# A Nanobody Interface with LprP

The target was the uncharacterized lipoprotein LprP from Mycobacterium bovis.

Target sequence: CIKPNTFDPYANPGRGELDRRQKIVNGRPDLETVQQQLANLDATIRAMIAKYSPQTRFSTGVTVSHLTNGCNDPFTRTIGRQEASELFFGRPAPTPQQWLQIVTELAPVFKAAGFRPNNSVPGDPPQPLGAPNYSQIRDDGVTINLVNGDNRGPLGYSYNTGCHLPAAWRTAPPPLNMRPANDPDVHYPYLYGSPGGRTRDAY

Starting nanobody, numbered sequentially along its chain: QLQLVESGGGLVQAGGSLRLSCTASGSTYAMGWFRQGPGKEREFVAYIDYFNGNKYYADSVKGRFTISRDNAKNTLYLQMNSLKSEDTAVYYCAAVYIEDDEPRKVWGKGTRVTVSS

In silico complex, binder last:
């Protein structure tokens, strides 16, 4: 019988890298703070679209994912949480002229809130104002995506918190029923000083 | 109505790899994979947002599964590596499209993946 464990949760990445990731997440704003900021920005975005493109009507949202139990790369296996919005569709899409008006007025709002262009190819220059893709990101991972009609499609709209800690989890482990403790890949115990090298160690 | 056809399921040993495909009959605004294991509810696996190409994964598959799309072929892929017995499930493709100015979600019939220990 071969008893090599084919799964080693610390083979790649190692514990040091997982601790580094968790330190970054710990330094970010609380999840609840980001949720409120996104709610405020959502209201502003929708008001701006209505101002310049009053014919555009947004759908109810469509749920395509639920990310409440963990974070995506590069913050996999942290105890942070990452929440994505539903997908929203505005139809008919704003005309190119209306779209330019919308993003021109939104740009200083996003800049004041700490956003920068979220280039689809890292290192590329930002797209010119008025380009169909208007995607924004903050250093704490919050993203907002607006894409005006691709091939005469709708205005697409979505946003994502990025990886953040719920406020309560900064000072104590989450309750058992809310923990990702049943996920063997979560690097939880080492980050609160628990003994052992496994993500499923008891408190 | 948009049609989704999955393929690529099968039997594979633990630690092995498998690649699923899903072809859509028309334009979509998001596509993703869900799965349903024996005696379990259907759960999210991964999806890709076609507006900006962002990819999202369930915690249980992060680092092992990779979602991708070939826009020219209107085909979604799921590369599944380091498979575990817990990955045994029927894998369903799902897509979001717009019909009569309303977003709709549609499901494929599924493709079975069995991971033997």
């Amino acid at each position: 019988c071969i008893k090599p464990n084919t799964f080693d949760p610390y083979a790649n990445p190692g514990r040091g890298e997982l601790d580094r990731r968790q330190k970054i997440v710990n330094g970010r704003p609380d999840l609840e703070t980001v949720q409120q900021q996104l709610a405020n920005l959502d209201a502003t975005i929708r008001a701006m679209i209505a101002k310049y493109s009053p014919q555009t009507r947004f759908s109810t949202g469509v749920t395509v994912s639920h990310l409440t139990n963990g974070c995506n790369d590069p913050f996999t296996r942290t105890i942070g949480r990452q929440e994505a919005s539903e997908l929203f569709f505005g139809r008919p899409a704003p005309t190119p002229q209306q779209w330019l008006q919308i993003v021109t007025e939104l740009a200083p709002v996003f800049k004041a809130a700490g956003f920068r262009p979220n280039n689809s190819v890292p290192g590329d220059p930002p797209q010119p104002l008025g380009a169909p893709n208007y995607s924004q990101i903050r250093d704490d991972g919050v993203t907002i995506n607006l894409v005006n009609g691709d091939n005469r499609g709708p205005l697409g709209y979505s946003y994502n918190t990025g990886c953040h800690l719920p406020a309560a989890w900064r000072t104590a482990p989450p309750p058992l029923n809310m923990r990702p403790a049943n996920d063997p890949d979560v690097h939880y115990p080492y980050l609160y000083g628990s003994p052992g090298g496994r993500t499923r160690d008891a408190y | 109505q948009l049609q989704l056809v999955e393929s690529g399921g099968g039997l594979v040993q633990a630690g092995g790899s498998l690649r699923l495909s899903c072809t859509a009959s028309g334009s979509t605004y998001a596509m993703g994979w869900f799965r349903q294991g024996p005696g379990k509810e259907r759960e999210f696996v991964a999806y890709i947002d076609y507006f900006n190409g962002n990819k999202y994964y369930a915690d249980s598959v992060k680092g092992r599964f990779t979602i991708s799309r070939d826009n020219a072929k209107n085909t979604l892929y799921l590369q599944m590596n380091s498979l575990k017995s817990e990955d045994t499930a029927v894998y369903y493709c799902a897509a979001v499209y717009i019909e009569d100015d309303e977003p709709r979600k549609v499901w494929g019939k599924g493709t079975r993946v069995t991971v033997s220990s």

Every structure and binding outcome here came from computed predictions of the interface, and none was measured.

## The strand surface and the Asn72 loop

The first design carried F51I. In the starting binder, the initial incumbent, Phe51 rested against target strand residues Phe89, Val147 and Gly156. In the presence of F51I, predicted binding appeared diminished, and the change was dropped. No reliable pose emerged to show what Ile51 touched. Isoleucine is hydrophobic but smaller and branched, so it may have covered this patch too sparsely for the starting interface to tolerate.

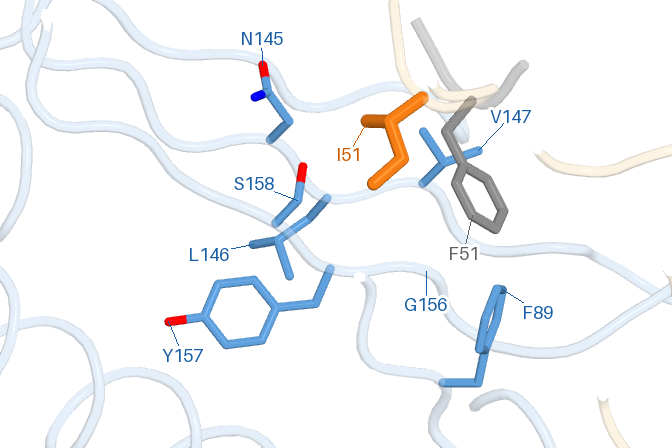
F51I is shown with the old side chain in gray, the new one in orange, and target residues including Phe89, Val147 and Gly156 in blue. Dashes in these pictures mark polar contacts in a single prediction; the text follows the consensus of the predictions, so the two can differ.

The next design made the change K55L, where the binder's Lys55 had only grazed Asn72 in a target loop. Our model estimated that K55L diminished binding, so the incumbent stayed. The binder could not be placed with confidence, and so marginal an original contact did not explain the loss.

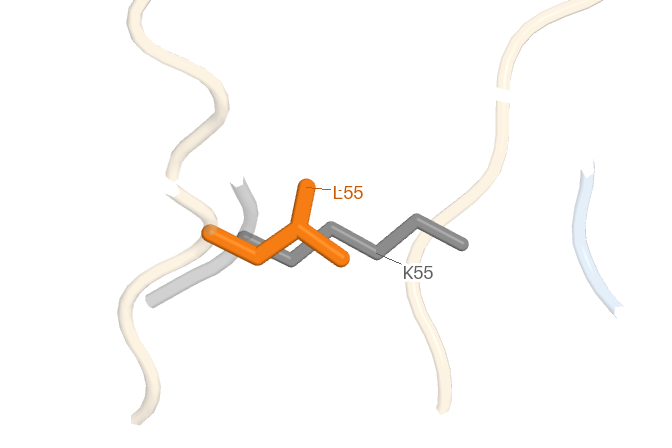
K55L is shown with the old binder laid onto the new pose and no target residue near enough to draw.

K55N replaced the same lysine, at the fringe of target Asn72, with a shorter, neutral amide. Computed against the incumbent, the outcome was negative for binding. Again the pose was uncertain. A hydrophobic and a polar replacement had both lost ground in this background, suggesting that polarity alone was not the issue.

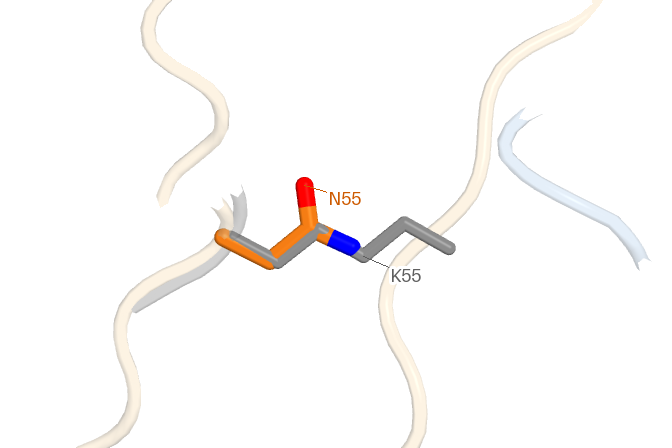
K55N is shown with the old binder superimposed on the new pose, without any target residue in drawing range.

The binder was next altered by D49N, at an aspartate that hydrogen-bonded to target strand residue Ser158. Its predicted grip was thereby greatly loosened, and Asp49 was retained. There was no trustworthy pose to inspect. Asparagine has nearly the shape of aspartate but is uncharged and a weaker hydrogen-bond acceptor, so the link to Ser158 plausibly depended on the carboxylate.

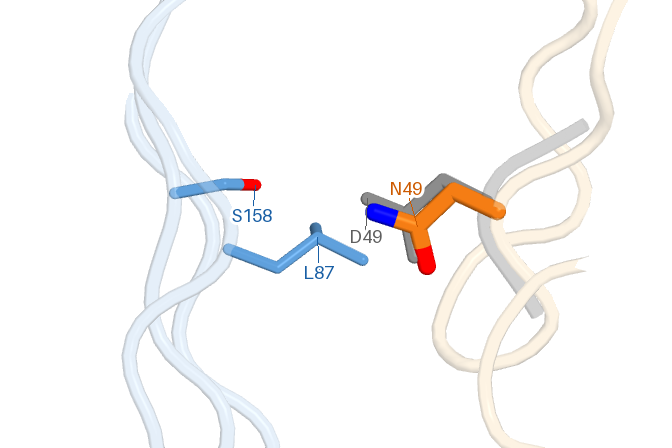
D49N is shown with target Leu87 and Ser158.

N52S shortened the binder's Asn52, which had formed a hydrogen bond with target strand residue Asn145. By prediction, the change likely made a far tighter binder, and this design became the incumbent. Ser52 lay against Asn145 without the hydrogen bond. Elsewhere, binder Phe34 met target Val64, binder Asp49 met target Leu87, and binder Lys55 gained a backbone hydrogen bond to target Asn72, although binder Phe51 lost touch with Val147. The smaller side chain probably let the surfaces settle together, a fit that could be worth more than the bond given up.

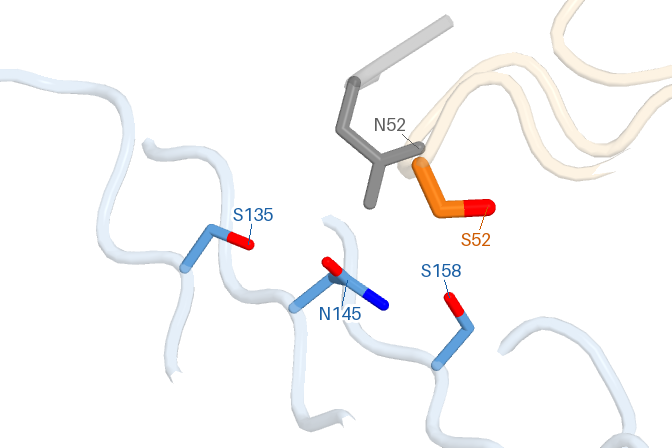
N52S is shown with target Ser135, Asn145 and Ser158.

## Loop contacts at Arg91 and Asn72

With Ser52 carried forward, D101W put a large aromatic group in place of binder Asp101, which in the incumbent made a backbone hydrogen bond to target Arg91. With D101W present, modelled binding appeared diminished, and the change was set aside. Trp101 leaned on target Arg57 and Arg91, but the binder lost the contacts of Asp49 with Leu87, Lys55 with Asn72, and Tyr56 with Ala84. Binder Lys62 gained a hydrogen bond to target Asn72, while binder Asp59 reached target Asn182 and came near the similarly charged Asp183. Accommodating the tryptophan may have shifted the binder, with lost contacts and charge repulsion outweighing the local gain.

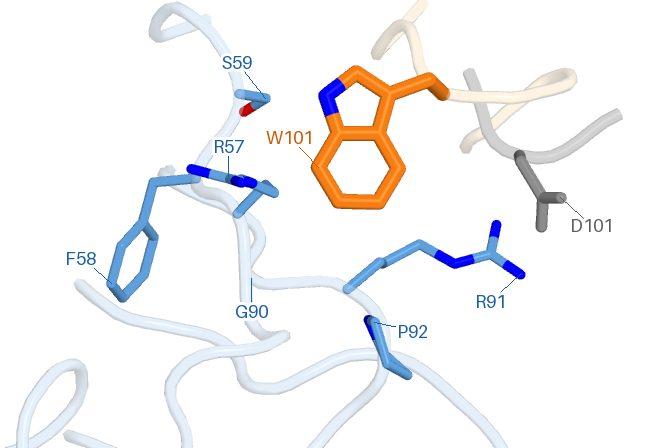
D101W is shown with target residues including Arg57, Ser59 and Arg91.

K55S returned to binder Lys55, now joined to target Asn72 by a backbone hydrogen bond. Our model estimated that K55S boosted binding, making N52S+K55S the incumbent. Ser55 kept that bond, which needed no lysine side chain, and binder Val96 gained a contact with target Leu87. A compact residue may have suited this arrangement. However, leucine and asparagine had been tried before N52S, so the effect of the side chain could not be separated from that of the background.

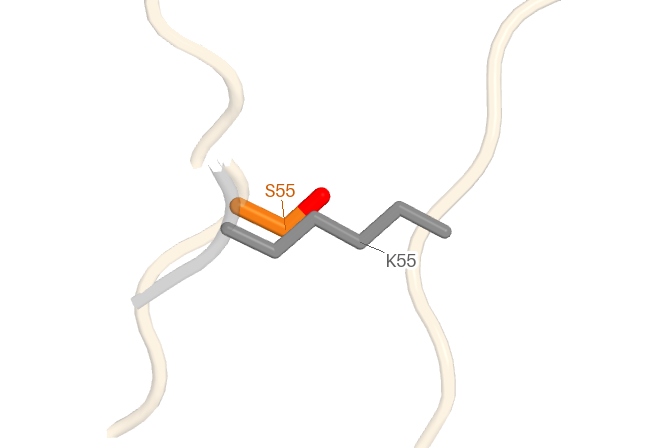
K55S is shown with no target residue close enough to be drawn.

## The hydrophobic patch around Phe89

F51I was then applied to N52S+K55S, in which binder Phe51 touched target Leu87, Phe89, Val147, Gly156 and Tyr157. The computed outcome was about flat for binding, and the incumbent kept its phenylalanine. Ile51 reached the same residues, except that Asn145 replaced Val147. Binder Asp59 picked up target Arg179, while at target Arg91, binder Ile98 lost contact and Asp101 traded a salt bridge for a backbone hydrogen bond. The improved surroundings perhaps cushioned a change that had been costly in the starting binder.

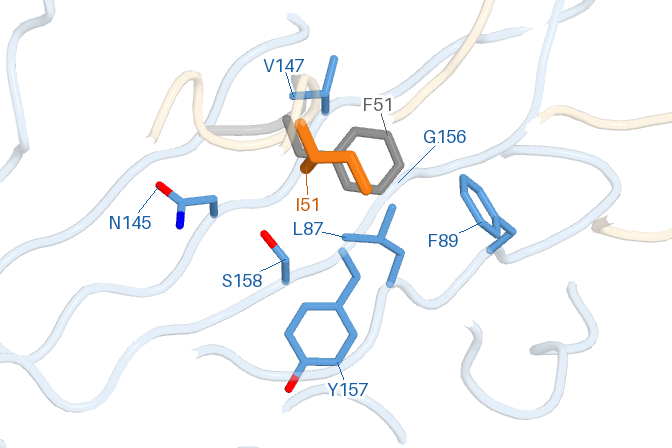
F51I is shown with target residues including Leu87, Phe89, Asn145 and Val147.

F51Y added a hydroxyl to the same binder ring, which lay among target Leu87, Phe89, Val147, Gly156 and Tyr157. The binder's modelled grip was thereby loosened sharply, and the incumbent stood. No dependable pose resulted. The hydroxyl may have lacked room or a hydrogen-bond partner in this largely nonpolar patch, where an aromatic ring alone was apparently not enough.

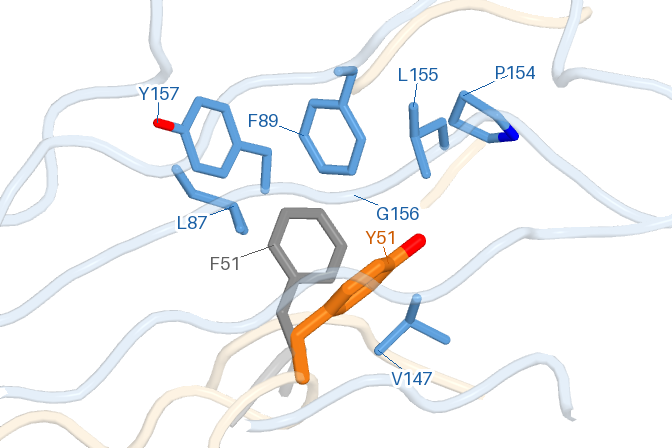
F51Y is shown with target residues including Phe89, Val147, Pro154 and Gly156.

V96L lengthened binder Val96, which nestled against target Val62, Leu87 and Phe89. Relative to the incumbent, it was predicted to make a much looser binder, so valine remained. The contacts of Leu96 could not be assigned reliably. Leucine adds a carbon and branches farther from the backbone, which could have pushed apart surfaces that already fitted closely.

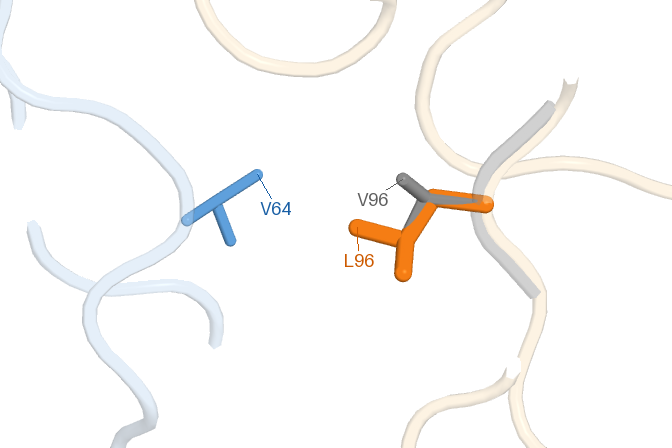
V96L is shown with target Val64, with the old binder laid onto the new pose.

F51S exchanged the binder ring spanning target Leu87, Phe89, Val147, Gly156 and Tyr157 for a small polar side chain. In its presence, predicted binding appeared greatly diminished, and the change was discarded. The model gave no convincing placement. Serine presumably left the hydrophobic patch uncovered, giving up nonpolar contact that isoleucine had largely preserved in this background.

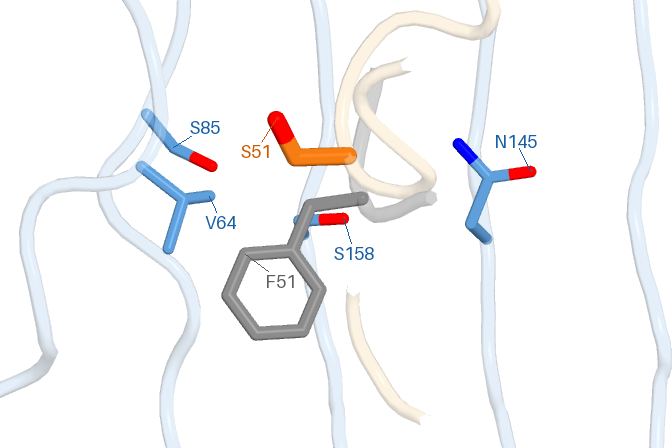
F51S is shown with target Val64, Ser85, Asn145 and Ser158, with the old binder overlaid on the new pose.

## Along the strands bearing Asn145 and Asn160

N54M replaced binder Asn54, which had only brushed target Thr143. Our model estimated that the change boosted binding, and N52S+N54M+K55S became the incumbent. Met54 lay against target strand residue Asn160, with no contacts gained or lost elsewhere. Its longer, flexible side chain probably reached a surface that asparagine could not, since even a polar target residue offers atoms for close packing.

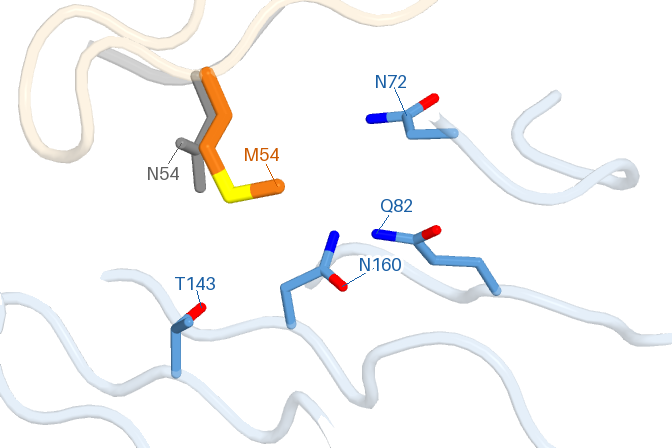
N54M is shown with target Asn72, Gln82, Thr143 and Asn160.

S52H introduced an imidazole ring where binder Ser52 sat against target Asn145. Computed against the incumbent, the outcome was strongly negative for binding, and serine stayed. The pose was too uncertain to yield contacts. Serine had now outperformed both asparagine and histidine, consistent with there being little room beside Asn145.

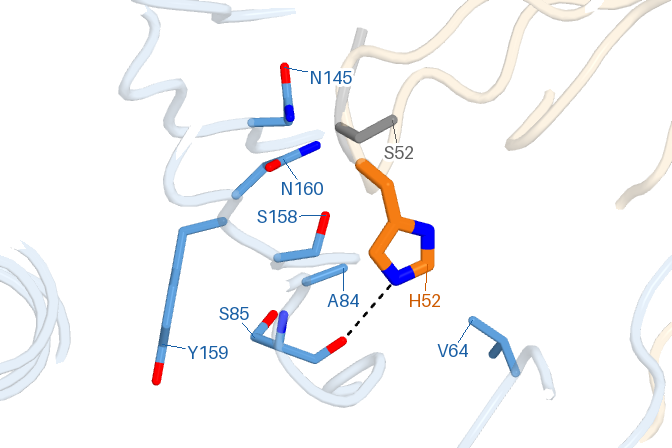
S52H is shown with target residues including Asn145, Ser158 and Asn160, with the old binder laid onto the new pose.

The binder was altered by F51L, again at the ring touching target Leu87, Phe89, Val147, Gly156 and Tyr157. Its predicted grip was thereby loosened, and the incumbent was unchanged. In a different pose, Leu51 kept Phe89, Val147 and Gly156, lost Leu87 and Tyr157, and made a backbone hydrogen bond to target Ser158. Isoleucine, of the same size, had been tolerated before N54M, so shape or background probably mattered as well as hydrophobicity.

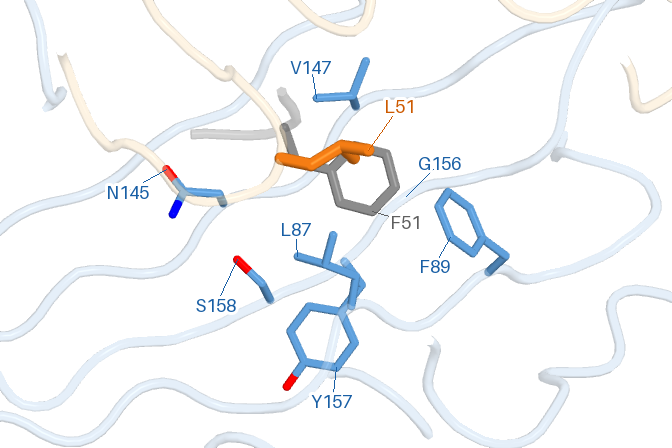
F51L is shown with target residues including Phe89, Val147, Gly156 and Ser158.

## The whole interface

The best design was N52S+N54M+K55S, which had a confidently modelled interface and was predicted to bind far better than the start.

Final sequence: QLQLVESGGGLVQAGGSLRLSCTASGSTYAMGWFRQGPGKEREFVAYIDYFSGMSYYADSVKGRFTISRDNAKNTLYLQMNSLKSEDTAVYYCAAVYIEDDEPRKVWGKGTRVTVSS

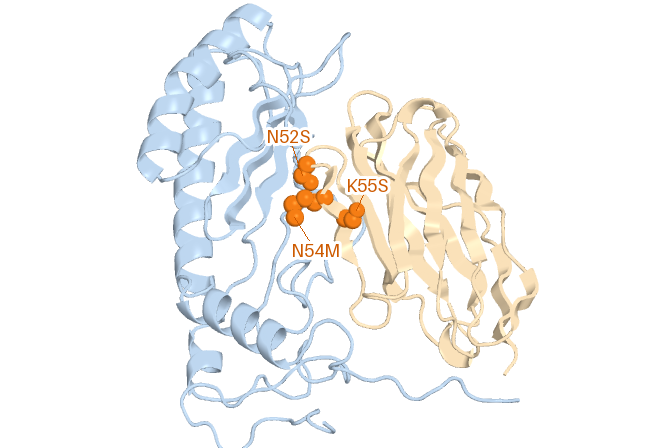
The final complex is shown with the target in pale blue, the binder in pale orange, and the side chains changed by N52S+N54M+K55S as orange spheres.

The predictions favored a closely fitted hydrophobic center, with binder Tyr29, Phe51, Val96, Ile98 and Pro103 gathered around target Phe89. Nothing tried at position 51 surpassed phenylalanine, and position 96 preferred valine to leucine. Along the target strands, the favored binder residues were a carboxylate at 49 for Ser158, a small side chain at 52 beside Asn145, and a long, flexible one at 54 reaching Asn160.

At the target loops, serine at binder position 55 was favored once Ser52 was present, with a backbone bond to Asn72. Binder Phe34, Phe44 and Tyr47 covered target Val64, Ser65 and Leu67, while binder Asp59, Lys62 and Lys105 hydrogen-bonded to the target backbone, although none of these was varied.

The predictions most strongly disfavored extra bulk at binder positions 52 and 96, a hydroxyl-bearing residue at 51, and a neutral amide at 49. Less severely, they disfavored leucine at 51 and tryptophan at 101, whose new contacts came with the loss of established ones.